Student: The target is a thermonuclease family protein from Phenylobacterium sp., with this sequence: MPSYLGKGKTFSGPVTYVGDADSLCVAVGGRAPENLVEVRVADFYGPEINAPGGRDGKATLERIVKDRHVVCTAGRRSYDRVVATCRLGGVTIGDLMRGAGVEEGGNGR

The starting nanobody, numbered sequentially along its chain, is: QVQLVESGGGLVQAGGSLRLSCAASGSTIRDEIVGWYRQAPGKQRELVAAIFSNGRTAYADSVKGRFTLSRDNAKNTVYLQMNSLKPEDTAVYYCNVISEVDYWGQGTQVTVSS

Modelled complex:
């Protein structure tokens, strides 16, 4: 993961895999594997992969973004991930997932 | 293979309105996610609005509140109502099934004069 990805920095590239309904990996410029950014999507709180709706949420995010170019704005880091708002074109991933009908996590999130 | 044809573009004054149509043939789009994209000169094509099979919609921040998607399944057509148009909305507008990345129609030109 590039060390320059602090709050407010933008990064972009193809989505190489989707971990669950709010987790994905973006390949940015540079050398592998350091060019891989693990992202927690900032504007969507999806079900965990092993919870009810988790596999469907993962599959939905895959259908929308896998192998597509996204543009992300980094927020804080969370361990080895970047919390980021990512867009497919002009539309945020959170809005796309809500539009697709994927339920978000608990009410007190 | 579904074929999508865009229409309804034109020249309009800033503040005006246009309604774009995305007519499908070959197969139904009622169960598809349909996106409207635009490409201004020198820019990449960008998704600005999507309508889902459940009737929900998602919009880019730059068009929220001004653009409204709707679907008429009887006519196998998706509409983009564009209100309060601005010069920066000038672009060729395309519709496509969101999963399709290689095949694109001609698009329809929207030009907004200041």
């Amino acid at each position: 993961m590039p060390s320059y990805l602090g709050k407010g920095k933008t990064f972009s590239g193809p989505v190489t895999y989707v971990g669950d309904a709010d987790s994905l990996c973006v390949a940015v410029g540079g050398r592998a594997p350091e060019n891989l950014v693990e992202v927690r999507v900032a504007d969507f709180y999806g079900p965990e992969i092993n919870a009810p709706g988790g596999r469907d949420g993962k599959a939905t995010l895959e259908r929308i973004v896998k192998d597509r170019h996204v543009v992300c704005t980094a927020g804080r880091r969370s361990y080895d991930r970047v919390v980021a708002t990512c867009r497919l074109g002009g539309v945020t991933i959170g809005d796309l997932m809500r539009g697709a009908g994927v339920e978000e996590g608990g009410n007190g999130r | 293979q579904v074929q999508l044809v865009e229409s309804g573009g034109g020249l309009v004054q800033a503040g005006g309105s246009l309604r774009l149509s995305c007519a499908a043939s070959g197969s139904t789009i009622r169960d598809e996610i349909v996106g409207w994209y635009r490409q201004a000169p020198g820019k990449q094509r960008e998704l600005v609005a999507a309508i889902f099979s459940n009737g929900r919609t998602a919009y880019a921040d730059s068009v929220k509140g001004r653009f409204t998607l709707s679907r008429d399944n009887a006519k196998n057509t998706v509409y983009l109502q564009m209100n309060s148009l601005k010069p920066e909305d000038t672009a060729v507008y395309y519709c496509n099934v969101i999963s399709e990345v290689d095949y694109w129609g001609q698009g329809t030109q929207v030009t907004v004069s200041s």

Tutor: Every structure and binding effect we discuss is a computational prediction, not a measurement.

Student: I'm thinking about R56E/E100W for the binder. Worth it?

Tutor: Probably not; binding is predicted to fall sharply. In the parent, CDR2 residue R56 hydrogen-bonds to the backbone of target R98 and rests against G99, while E100 in CDR3 only grazes target R68. The mutant cannot be placed reliably, so its contacts are unknown. Reversing the charge at 56 may spoil that backbone contact, but the bulky tryptophan could also be responsible.

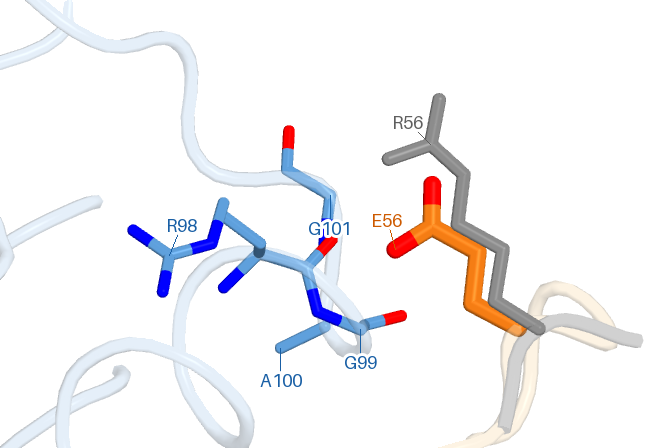
R56E, overlaid on the parent's pose near target R98, G99, A100 and G101, with the old side chain gray, the new one orange and target residues blue. Dashes in these pictures mark polar contacts in a single prediction; the text follows the consensus of the predictions, so the two can differ.

Student: Should F52W/I98Y go into the affinity-maturation round?

Tutor: No; it seems to undermine predicted binding severely. The binder's F52, in CDR2, lies against target L96, G99 and A100, and its I98, in CDR3, makes a backbone hydrogen bond to target R68. With both enlarged, no dependable binding mode emerges. Tryptophan may be too big for that helical surface, though the tyrosine is not cleared.

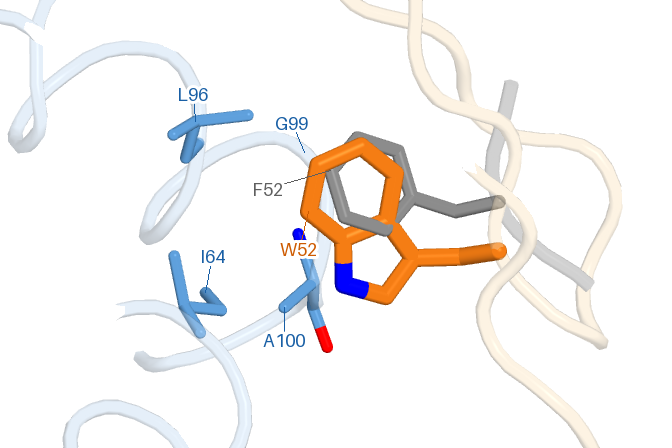
F52W beside target I64, L96, G99 and A100.

Student: Is F52L/S99T favourable or unfavourable for binding?

Tutor: Strongly unfavourable, by prediction. Again the complex is too uncertain to read. The binder's S99 only brushes target R68, so I suspect the loss of F52. Leucine is hydrophobic too, but lacks a flat ring to lay over target G99 and A100.

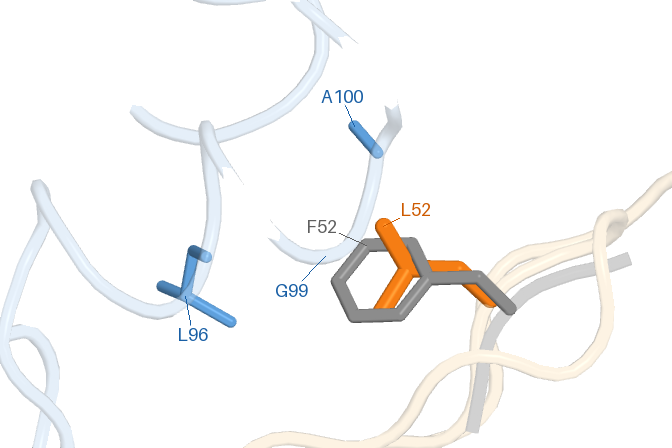
F52L beside target L96, G99 and A100.

Student: Does R56N/S99A improve binding to the target?

Tutor: Yes, it is predicted to, and this mutant becomes the parent. N56 still sits against target G99 and now hydrogen-bonds to that residue's backbone instead of R98's. A99 gains a backbone hydrogen bond to target R68. A short amide may reach the backbone with less loss of flexibility than arginine, but either change could supply the gain.

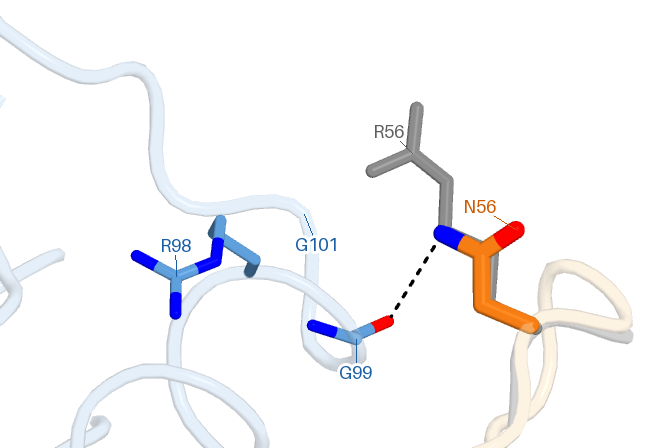
R56N near target R98, G99 and G101.

Student: Does E32T/A99I favour or disfavour binding?

Tutor: It disfavours binding in the model. E32 in CDR1 has a marginal contact with target R63, and threonine keeps no lasting one. I99 leans on target R63 but gives up the backbone bond that A99 makes to R68. Losing that bond, or the negative charge near an arginine, may outweigh the new packing.

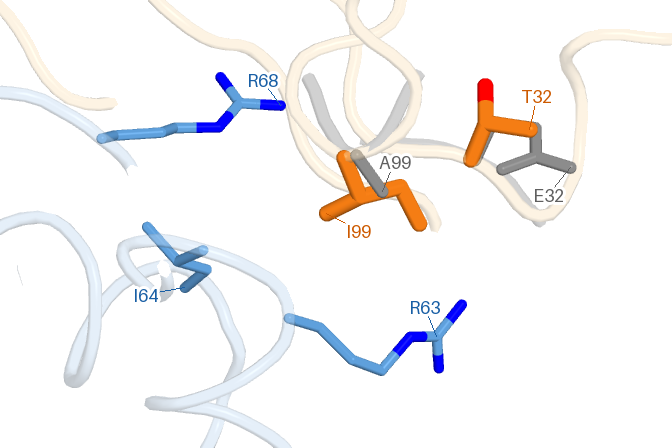
E32T and A99I with target R63, I64 and R68.

Student: In the computational model, does I98F/E100R tighten or loosen the complex?

Tutor: It tightens the complex, so both changes carry forward. F98 keeps the backbone bond to target R68 and adds packing against I64, R68 and L88. The binder's I33 also picks up contact with target R63, while A99 loses its bond to R68. R100 makes no persistent contact, so the ring covering a largely hydrophobic patch is the likelier cause, though it is not tested alone.

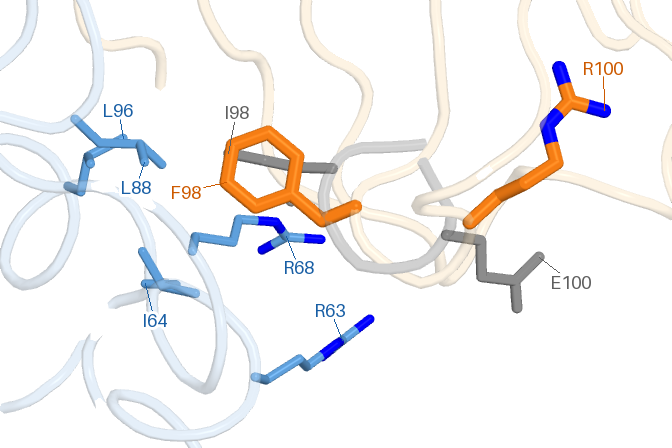
I98F and E100R with target R63, I64, R68, L88 and L96.

Student: What about T57A/A99S? Is that worth making?

Tutor: Probably, yes. A gain in binding is predicted, and this is the new parent, with the original serine back at 99. Position 57 in CDR2 stays off the target as either residue, and 99 skims target R68 before and after. The contacts don't explain the gain.

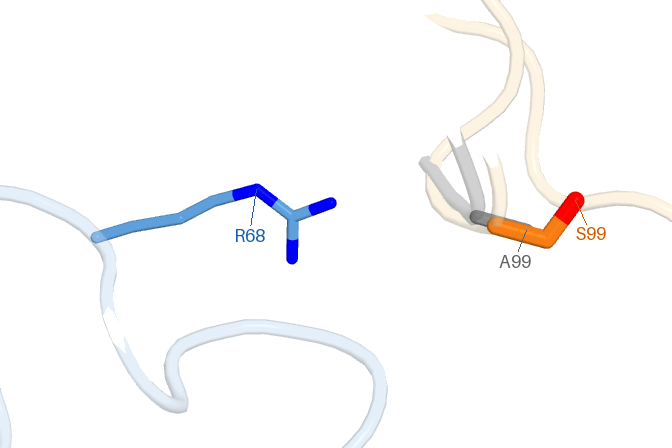
A99S next to target R68.

Student: Would you put F52D/F98L into affinity maturation?

Tutor: No; it seems to do great harm to predicted binding. The mutant has no trustworthy placement on the target. It removes both the ring that covers target L96, G99 and A100 and the ring that covers I64, R68 and L88. Aspartate would also be costly to shield from water against such a nonpolar surface.

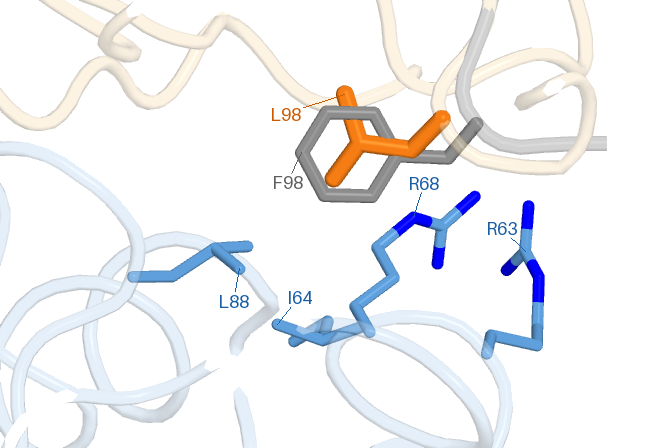
F98L, overlaid on the parent's pose near target R63, I64, R68 and L88.

Student: Is N54S/Y59K favourable or unfavourable?

Tutor: Neither; it looks neutral in the prediction, and the parent stays. In CDR2, N54 hydrogen-bonds to the backbone of target G99, whereas serine hardly reaches it. Position 59 remains at the fringe of target V91 and D95, with no salt bridge from the lysine. The N54 bond appears dispensable, perhaps because N56 also holds G99.

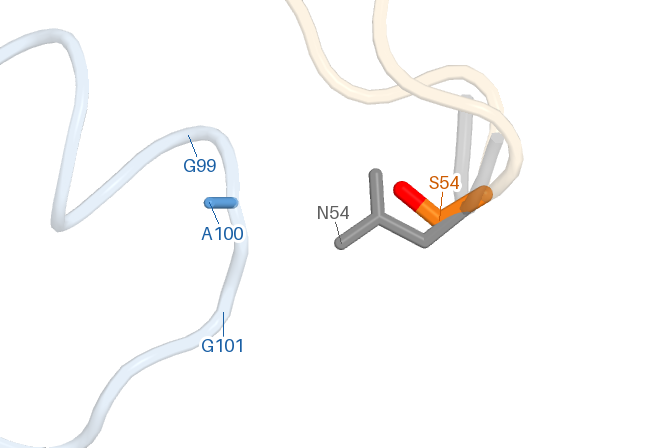
N54S near target G99, A100 and G101.

Student: Does N54D/F98D improve binding?

Tutor: No, it makes predicted binding much worse. D98 keeps the backbone bond to target R68 and forms a salt bridge with R63, but the ring's packing is gone. D54 loses the bond to target G99, and so does the unchanged N56. A salt bridge seems a poor exchange for hydrophobic cover, and the loosened CDR2 may add to the cost.

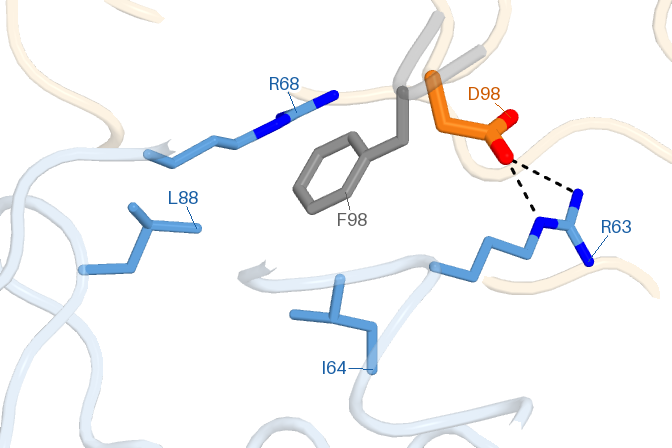
F98D with target R63, I64, R68 and L88.

Student: Would R100K/V101P favour or disfavour binding?

Tutor: It is expected to do neither, so we keep the parent. Both CDR3 positions are only in glancing contact with target R68 in this parent. K100 drifts out of contact and P101 stays marginal. This end of the loop seems to contribute little directly, and it accepts even a rigid proline.

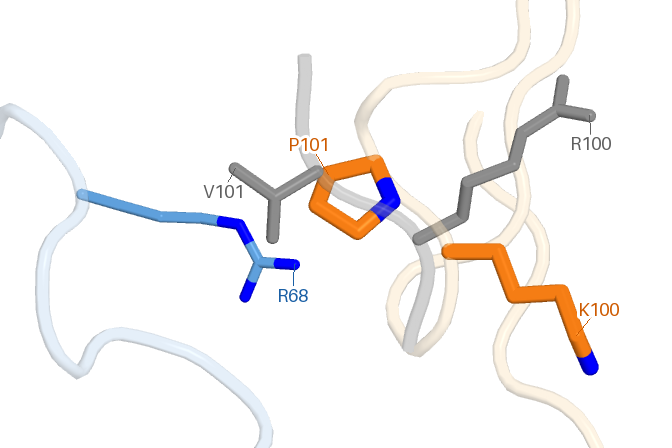
R100K and V101P near target R68.

Student: Does D31E/F98L tighten or loosen the modelled complex?

Tutor: It loosens it. L98 retains the backbone bond to target R68 but not the packing on I64, R68 and L88. In CDR1, D31's backbone bond to target R63 disappears with glutamate, and I33 loses R63 too. Either change could matter. Since F98L leaves a readable complex here, F52D was probably the heavier burden in their earlier pairing.

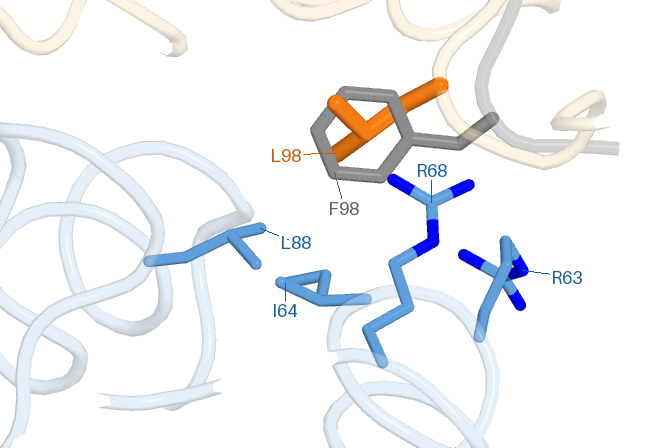
F98L with target R63, I64, R68 and L88.

Student: I'm considering F52R/N56E. Worth it?

Tutor: Probably not; binding is predicted to fall, and the nanobody sits differently. R52 hydrogen-bonds to the backbone of target G99 and lies along A100 and G101, leaving L96, which the phenylalanine covers. E56 loses N56's hold on G99. That fits the chemistry, since a carboxylate cannot donate a hydrogen bond to a backbone carbonyl, although the shifted pose makes blame hard to assign.

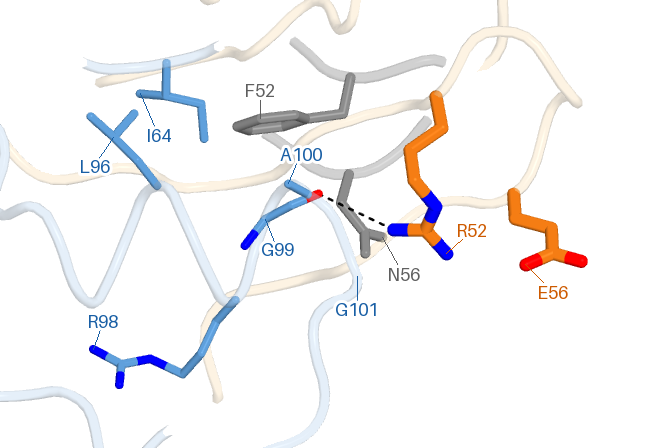
F52R and N56E with target I64, L96, R98, G99, A100 and G101.

Student: Should I33Y/Y59M go into the maturation round?

Tutor: It's optional; predicted binding seems unaffected, and the parent is retained. Y33 keeps the isoleucine's contact with target R63 and extends to I64 and A100. M59, like the tyrosine, just brushes target V91 and D95. There appears to be room for a ring at 33, but more contact does not automatically bring a gain.

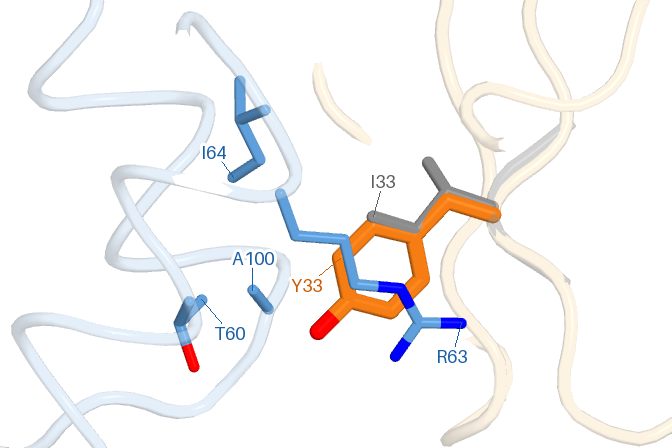
I33Y with target T60, R63, I64 and A100.

Student: Is T28S/S53A favourable or unfavourable for binding?

Tutor: Neither; the prediction is about level, and the parent stands. Neither 28 in CDR1 nor 53 in CDR2 has sustained contact with the target, before or after. Such mild changes probably leave the loops much as they are.

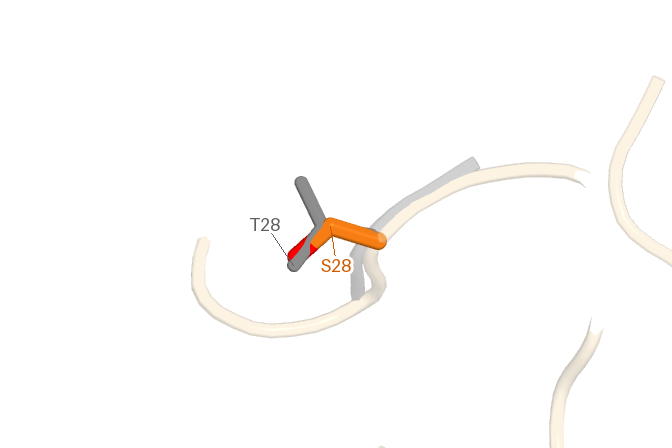
T28S, with no target residue close enough to be drawn.

Student: Does I33D/A58H improve binding to the target?

Tutor: No, modelled binding gets far worse. D33 replaces packing on target R63 with a salt bridge. In CDR2, A58 nestles against target D95 and L96, whereas histidine meets V91 and D95. The binder's framework loses its salt bridges, D61 to target R87 and K64 to target D95, and F98 stops packing on R68. New contacts, from binder L47 to target L96 and from binder N96 and V97 to R68, don't make up for it. Histidine may wedge this region apart, though D33 could share the blame.

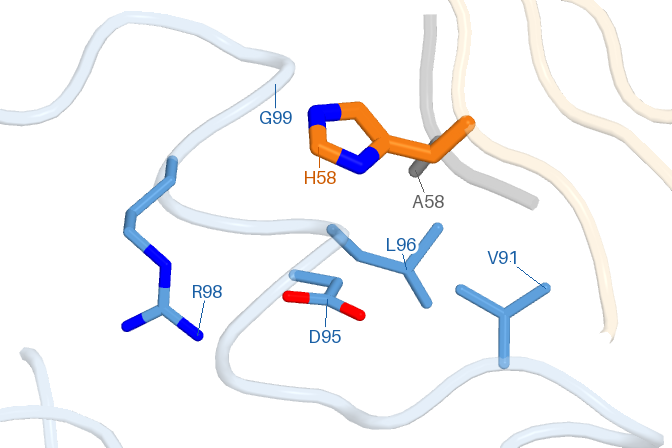
A58H with target V91, D95, L96, R98 and G99.

Student: Does F98E/S99M favour or disfavour binding?

Tutor: It disfavours predicted binding. E98 keeps its backbone bond to target R68 and forms a salt bridge with R63. M99, replacing a serine that scarcely meets the target, takes over the patch of I64, R68 and L88 and also bonds to R68 through its backbone. A flexible methionine may cover that patch less well than the ring.

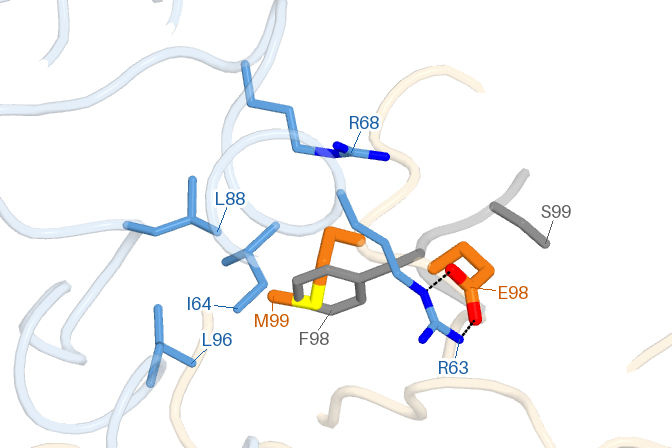
F98E and S99M with target R63, I64, R68, L88 and L96.

Student: Which design comes out best overall?

Tutor: The one carrying R56N/T57A/I98F/E100R. It is predicted to bind far better than the starting nanobody, with a confidently modelled interface: QVQLVESGGGLVQAGGSLRLSCAASGSTIRDEIVGWYRQAPGKQRELVAAIFSNGNAAYADSVKGRFTLSRDNAKNTVYLQMNSLKPEDTAVYYCNVFSRVDYWGQGTQVTVSS

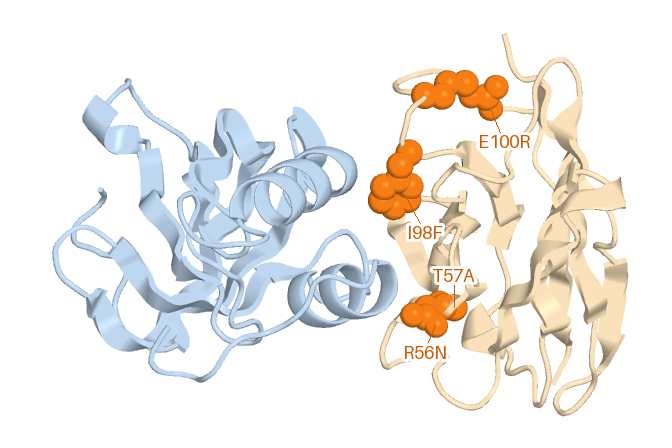
The whole final complex, with the target pale blue, the binder pale orange and side chains that differ from the start as orange spheres.

Student: So what does this target want from a binder?

Tutor: The predictions favour phenylalanine at binder positions 52 and 98, the first over target L96, G99 and A100, the second over I64, R68 and L88. Every mutant that replaces either ring fares worse, though always with a second change present. They also favour a short, neutral hydrogen-bond donor such as asparagine at 56, a small residue at 58, and isoleucine or tyrosine at 33 against target R63, which D31 holds through a backbone bond.

The framework contributes too. Binder L47 meets target L88, G90 and V91, A60 rests on G90, and D61 and K64 pair with target R87 and D95. Those are untested but look worth keeping. Positions 28, 53, 54, 59, 100 and 101 appear to tolerate some variation.

The predictions argue against glutamate at 56, bulk at 58, and trading hydrophobic side chains at 33 or 98 for acids, even when a salt bridge to target R63 results.